Researcher: The target is a HAMP domain-containing protein.

Target sequence: MAANLTNQVRSIAEVTKAVALGDLSKKIEVESGGEILELKTIVNGMVDQLRIFASEVTRVSKEVGTEGKLGGQAMVEGVAGTWLDLTDNVNIMAANLTNQVRSIAEVTKAVALGDLSKKIEVESGGEILDLKNIVNNMK

Starting binder: MSASERRRRARRRALNRFLADADDAEEGIAENEEYYGELGDPEGERRENRALLRILIRSLRAFLRALLA

Modelled complex:
């Protein structure tokens, strides 16, 4: 005999509430069909999409912050709205840092080859601005 | 009010609506079982339960849109 319909609705509501509180560790496991299967599919799909988003943010943060890789971008398909905004913000920050480091490397390489006419022109801030000023003053 | 604050409010409203619809569905499913059981009308019970679940699906989809917006 299938689980009581009210228990199935309660299970779906409990997982949905957990997702809203940031707990992505739960899936709906109840045996289901018809409209309950539709509800289960929506909720479990939501959990999967949010896990993919979290994994991509973690990967980009690691590639930029820990490994120093330039040009990394979060690639999350099916992301919309607020989650898409967060992904874009991470990608914009990574691209800005990448551009600043590449510009500094270009001028530094030119100085090493004896071309003292070049300056680092990109807008930069924080520790990168300090490095920009040091390189530009080497001339 | 900032766009980020509007989104958080919309998300909270959509979640609360879904949870309220789930509570209503639980109560309505129990009431339908009693009412249509006494009538001997299982098709009526199934039809009415289906209607409650469609309301819940609609509010769940609205919550998903608010979460991913």
């Amino acid at each position: 005999m299938a689980a009581n319909l009210t228990n199935q609705v309660r299970s779906i509501a409990e997982v949905t509430k957990a997702v809203a509180l940031g707990d992505l560790s739960k899936k709906i496991e109840v045996e289901s069909g018809g409209e309950i299967l539709e509800l289960k599919t929506i909720v479990n799909g939501m959990v999967d999409q949010l896990r993919i988003f979290a994994s991509e943010v973690t990967r980009v943060s690691k590639e930029v912050g820990t490994e120093g890789k330039l040009g990394g971008q979060a690639m999350v398909e099916g992301v919309a709205g607020t989650w898409l905004d967060l992904t874009d913000n991470v990608n914009i920050m990574a691209a800005n840092l990448t551009n600043q480091v590449r510009s500094i490397a270009e001028v530094t390489k030119a100085v090493a080859l004896g071309d003292l006419s070049k300056k680092i022109e990109v807008e930069s801030g924080g520790e990168i601005l300090d490095l920009k000023n040091i390189v530009n003053n080497m001339k | 009010m900032s766009a980020s604050e509007r989104r958080r409010r919309a998300r909270r409203r959509a979640l609360n609506r879904f949870l309220a619809d789930a509570d209503d569905a639980e109560e309505g499913i129990a009431e339908n079982e009693e009412y249509y059981g006494e009538l001997g009308d299982p098709e009526g019970e199934r039809r009415e339960n289906r209607a409650l679940l469609r309301i819940l699906i609609r509010s769940l989809r609205a919550f998903l849109r608010a979460l991913l917006a």

Modeller: All structures and binding effects discussed here are predicted rather than measured.

Researcher: What does R11W/I57R/L60V do to the binder?

Modeller: Predicted affinity is higher, so this mutant becomes the working design. On binder helix 2, R57 keeps isoleucine's contacts with target E38 and L39 and adds salt bridges to E35 and E38. The shorter V60 retains target L39 and I42 but loses V43. On helix 1, W11 grazes target A20, whereas arginine had no steady partner. No single change can take the credit.

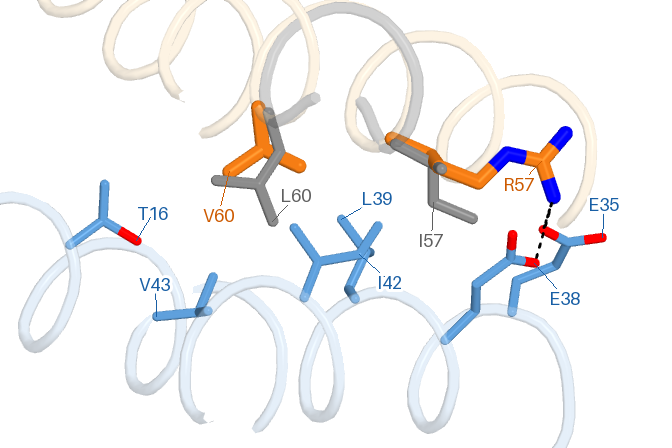
I57R and L60V near target E35, E38, L39, I42 and V43, with old side chains gray, new ones orange and target residues blue. Throughout, dashed lines are the polar contacts of just the one model drawn; only those that persist from model to model count as bonds in the text.

Researcher: What about I29N/L53M/L68I?

Modeller: Predicted affinity is much lower, and the binder cannot be placed reliably. In the working design, I29 lies against target A2 and L5, and L53 against target E35 and I36, while L68 lacks a consistent contact. Putting polar asparagine on a nonpolar patch may hurt, but its effect is not isolated.

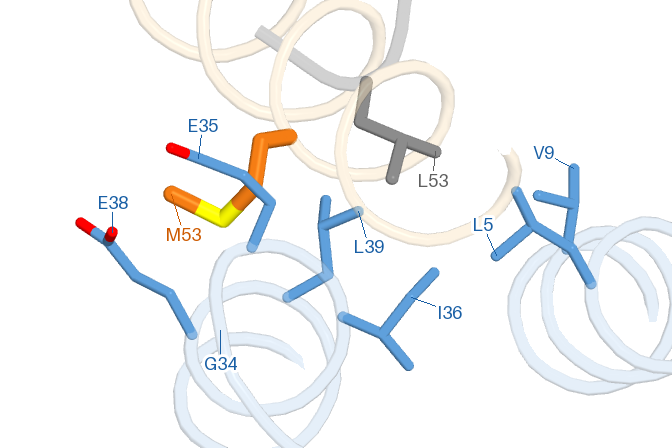
L53M overlaid on the working design's pose, near target E35, I36 and L39.

Researcher: And V60L, restoring the leucine?

Modeller: That gives higher predicted affinity and is kept. Leucine reaches target V43 again, along with L39 and I42, so its extra length probably fills this hydrophobic patch better. The earlier gain therefore seems to come from R11W, I57R or both.

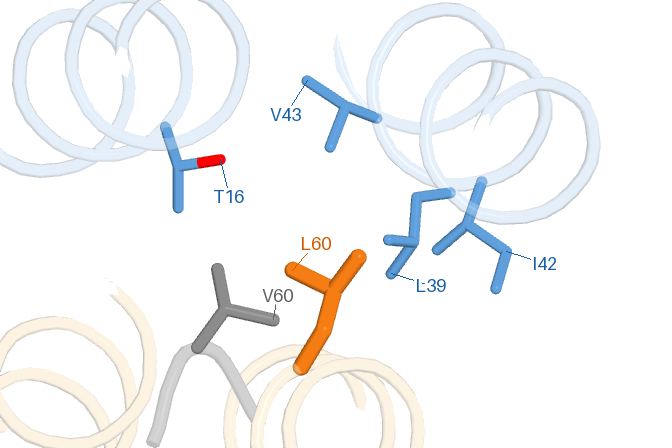
V60L beside target L39, I42 and V43.

Researcher: How does L67F fare?

Modeller: Predicted affinity is higher, and F67 joins the working design. Near the end of helix 2, leucine touches only target M46, whereas phenylalanine spans A20 and M46. The broader ring plausibly buries more nonpolar surface.

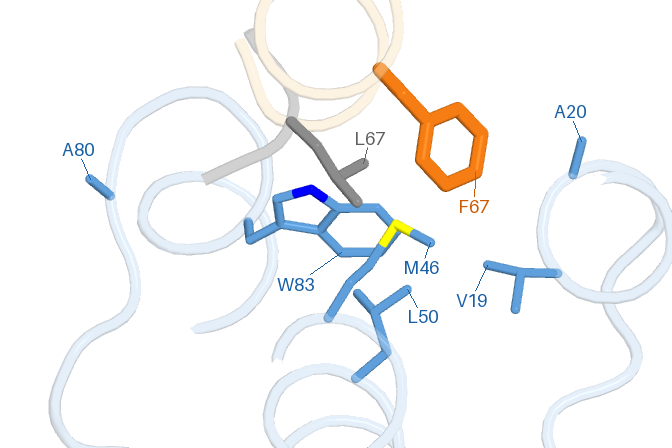
L67F among target V19, A20, M46, L50 and W83.

Researcher: What happens with R61L?

Modeller: Predicted affinity is about the same, so R61 stays. At this helix 2 position, leucine gives up the salt bridge to target E38 but still rests against I42. The bridge may add little, as is common when charges are exposed to water.

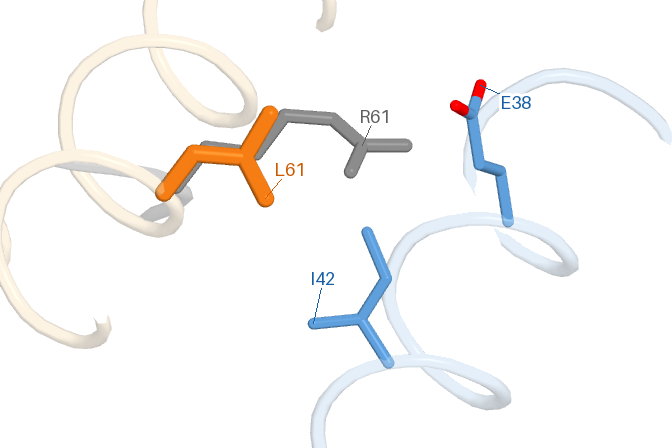
R61L beside target E38 and I42.

Researcher: And E26T, on helix 1?

Modeller: It leaves predicted affinity essentially unchanged, and E26 is retained. Threonine preserves the contacts with target T6 and V9 but loses R10, salt bridge included. That charge pair also looks dispensable.

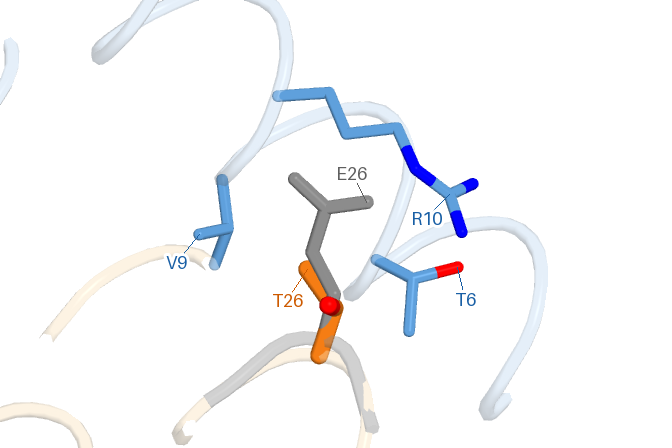
E26T beside target T6, V9 and R10.

Researcher: What does the charge reversal R50E do?

Modeller: Predicted affinity holds roughly level, and the change is not adopted. Arginine at this helix 2 position has no steady target contact. Glutamate sits against target E35, which shares its charge, and salt bridges from binder R54 to target E35 and binder R57 to target E38 disappear. The contacts do not explain why this is tolerated.

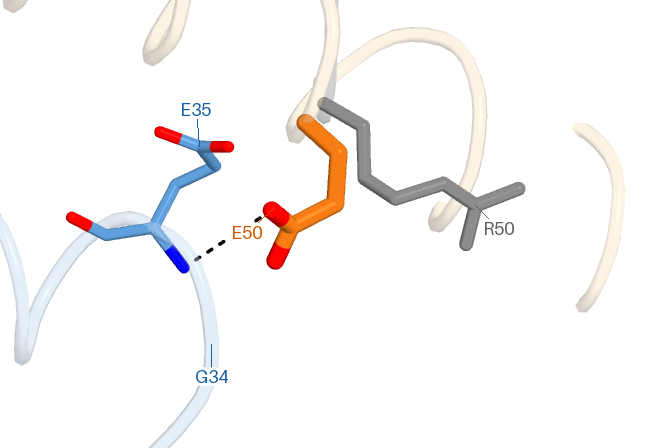
R50E beside target G34 and E35.

Researcher: How about L56Q?

Modeller: Predicted affinity is far lower, with no dependable bound arrangement, so L56 stays. This helix 2 leucine nestles against target V9 and L39. Glutamine is similar in size, but its amide probably pays to shed water between side chains that offer no hydrogen bonds.

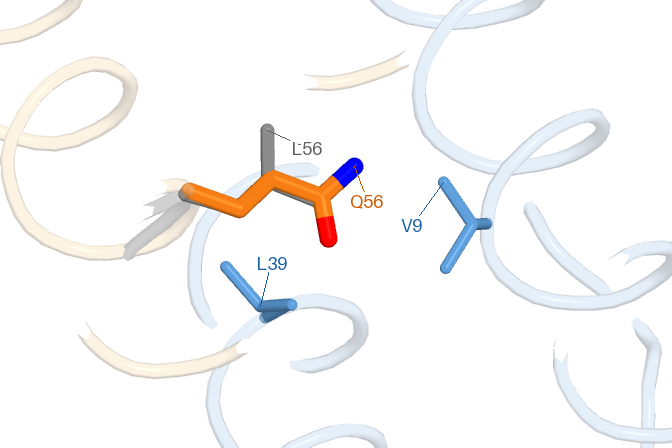
L56Q overlaid on the working design's pose, beside target V9 and L39.

Researcher: What comes of L19A/E26T/L64P?

Modeller: This mutant has much lower predicted affinity, and its placement is uncertain. In the working design, L19 on helix 1 meets target A13 and K17, and L64 on helix 2 meets target I42 and M46. E26T alone is neutral, so suspicion falls on alanine removing packing, proline disrupting the helix, or both.

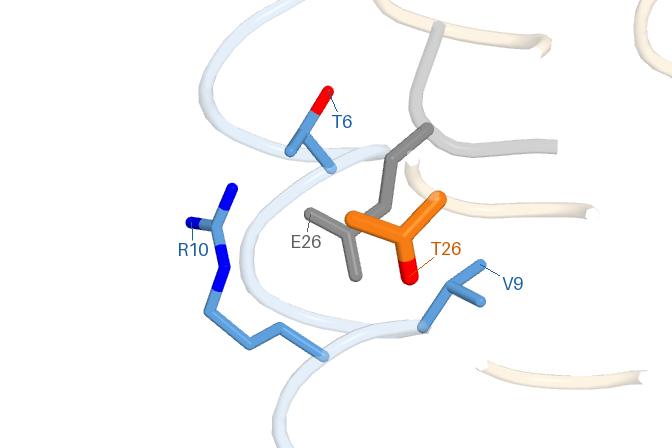
The E26T change of this mutant, with target T6, V9 and R10.

Researcher: And L56P?

Modeller: Predicted affinity is far lower, and the mutant is dropped. Proline loses leucine's contact with target V9 and only brushes L39. It also lacks the backbone hydrogen needed for helical hydrogen bonding. Together with L56Q, this suggests that the position needs a hydrophobic residue that suits a helix.

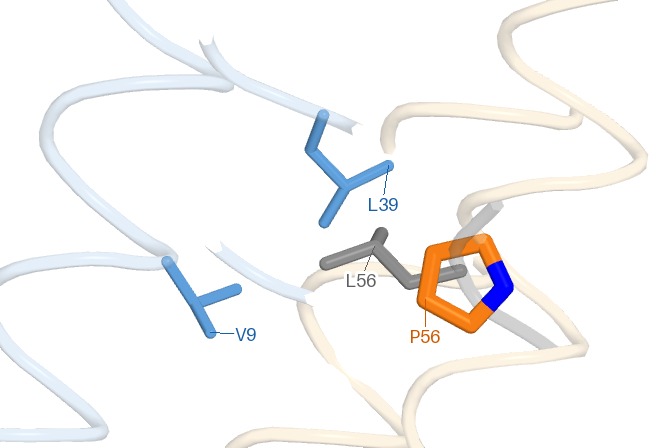
L56P beside target V9 and L39.

Researcher: What does L64R do?

Modeller: Predicted affinity is higher, so R64 enters the working design. Arginine lies against target I42 and M46, just as leucine does. Its hydrocarbon stem can cover nonpolar surface while its charged tip stays in water, but the unchanged partners leave the gain unexplained.

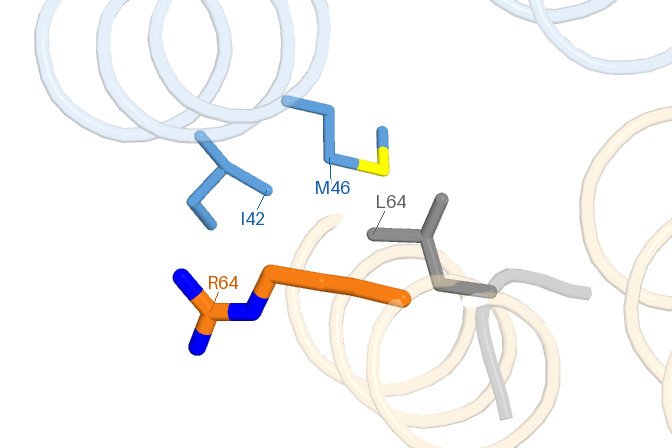
L64R beside target I42 and M46.

Researcher: How does R8E/R50A/F63M turn out?

Modeller: Its predicted affinity is much lower, and none of it is kept. Position 8, on helix 1, has no steady target contact with either residue. On helix 2, R50 now rests on target E35, which alanine hardly reaches. M63 retains phenylalanine's contacts with target T16 and M46 but loses A20. Contacts shift elsewhere too, so the blame cannot be divided.

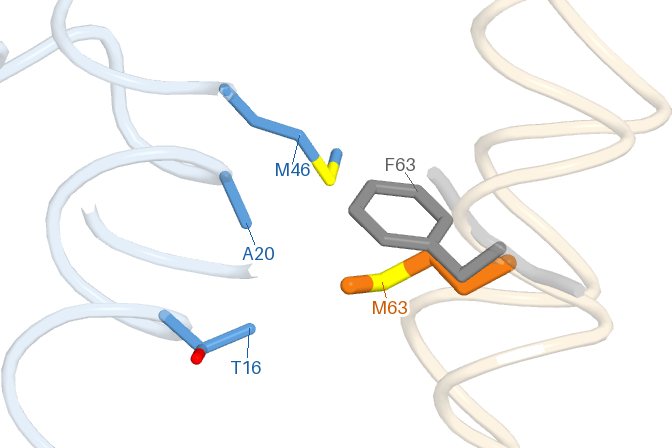
The F63M change of this mutant, with target T16, A20 and M46.

Researcher: What about F18V?

Modeller: Predicted affinity is far lower, and no reliable complex emerges, so F18 stays. From helix 1, its ring covers target A13 and T16. Valine is probably too short to reach those small residues, and its branching near the backbone also suits helices less well.

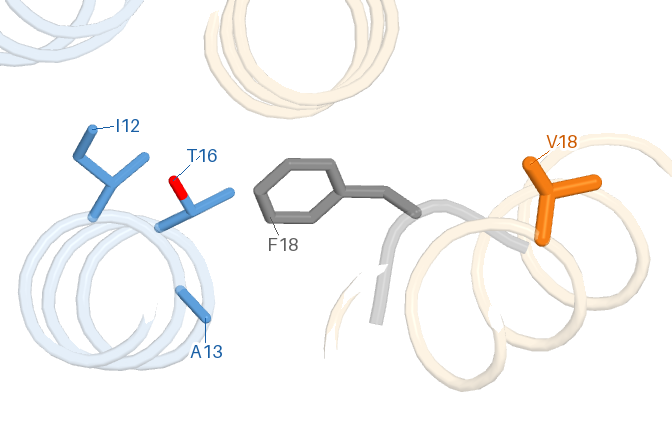
F18V overlaid on the working design's pose, near target I12, A13 and T16.

Researcher: And F63M by itself?

Modeller: It gives lower predicted affinity and is set aside. Methionine keeps target M46 but loses T16 and A20, and new contacts elsewhere, such as binder W11 with target W83, do not compensate. The drop is smaller than for R8E/R50A/F63M, suggesting that R8E, R50A or both add to that mutant's loss.

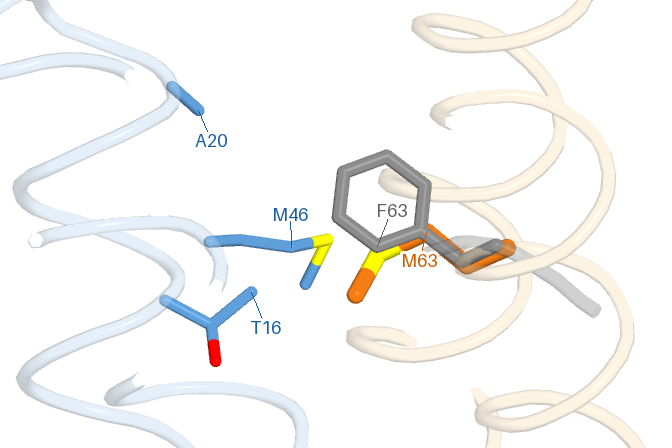
F63M beside target T16, A20 and M46.

Researcher: How does F63L compare with the working design?

Modeller: Predicted affinity is lower, so F63 remains. Leucine only skims target T16 and loses A20 and M46. Since methionine and leucine both fall short, hydrophobicity alone seems insufficient. The ring's breadth probably lets it span the patch.

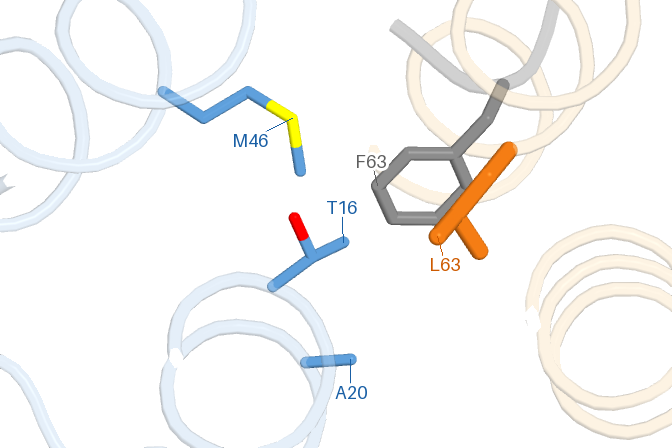
F63L beside target T16, A20 and M46.

Researcher: What happens with R57E?

Modeller: Predicted affinity barely moves, and R57 is retained. Glutamate replaces the salt bridges to target E35 and E38 with neighboring like charges, yet still lies against E38 and L39. Packing may matter more than charge here, so these bridges are a doubtful explanation for the first mutant's gain.

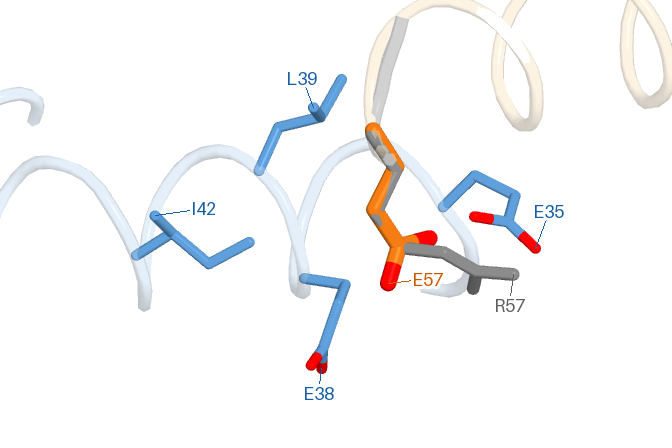
R57E near target E35, E38, L39 and I42.

Researcher: Which design is best overall?

Modeller: The one carrying R11W/I57R/L64R/L67F, with its original L60 restored. Its predicted affinity is much higher than the starting binder's, and its interface is modelled with confidence.

Final sequence: MSASERRRRAWRRALNRFLADADDAEEGIAENEEYYGELGDPEGERRENRALLRILRRSLRAFRRAFLA

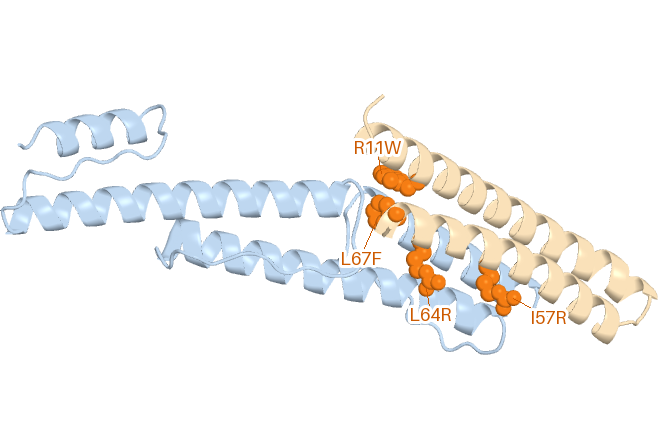
The final complex, with the target pale blue, the binder pale orange and side chains that differ from the start as orange spheres.

Researcher: What does this target want from a binder?

Modeller: The predictions favor a broad hydrophobic face on intact helices. They prefer aromatic rings at binder F18, over target A13 and T16, at binder F63, across target T16, A20 and M46, and at binder F67, which in the final complex meets target V19, A20, L50 and W83. Leucine suits binder position 56, against target V9 and L39, and position 60, against target L39, I42 and V43. At binder position 64, over target I42 and M46, arginine is favored over leucine.

Charge looks less important at binder positions 26, 50, 57 and 61, at least when changed individually. The predictions argue against shrinking the central hydrophobic side chains, replacing the rings with aliphatic groups, making position 56 polar or putting proline within helix 2.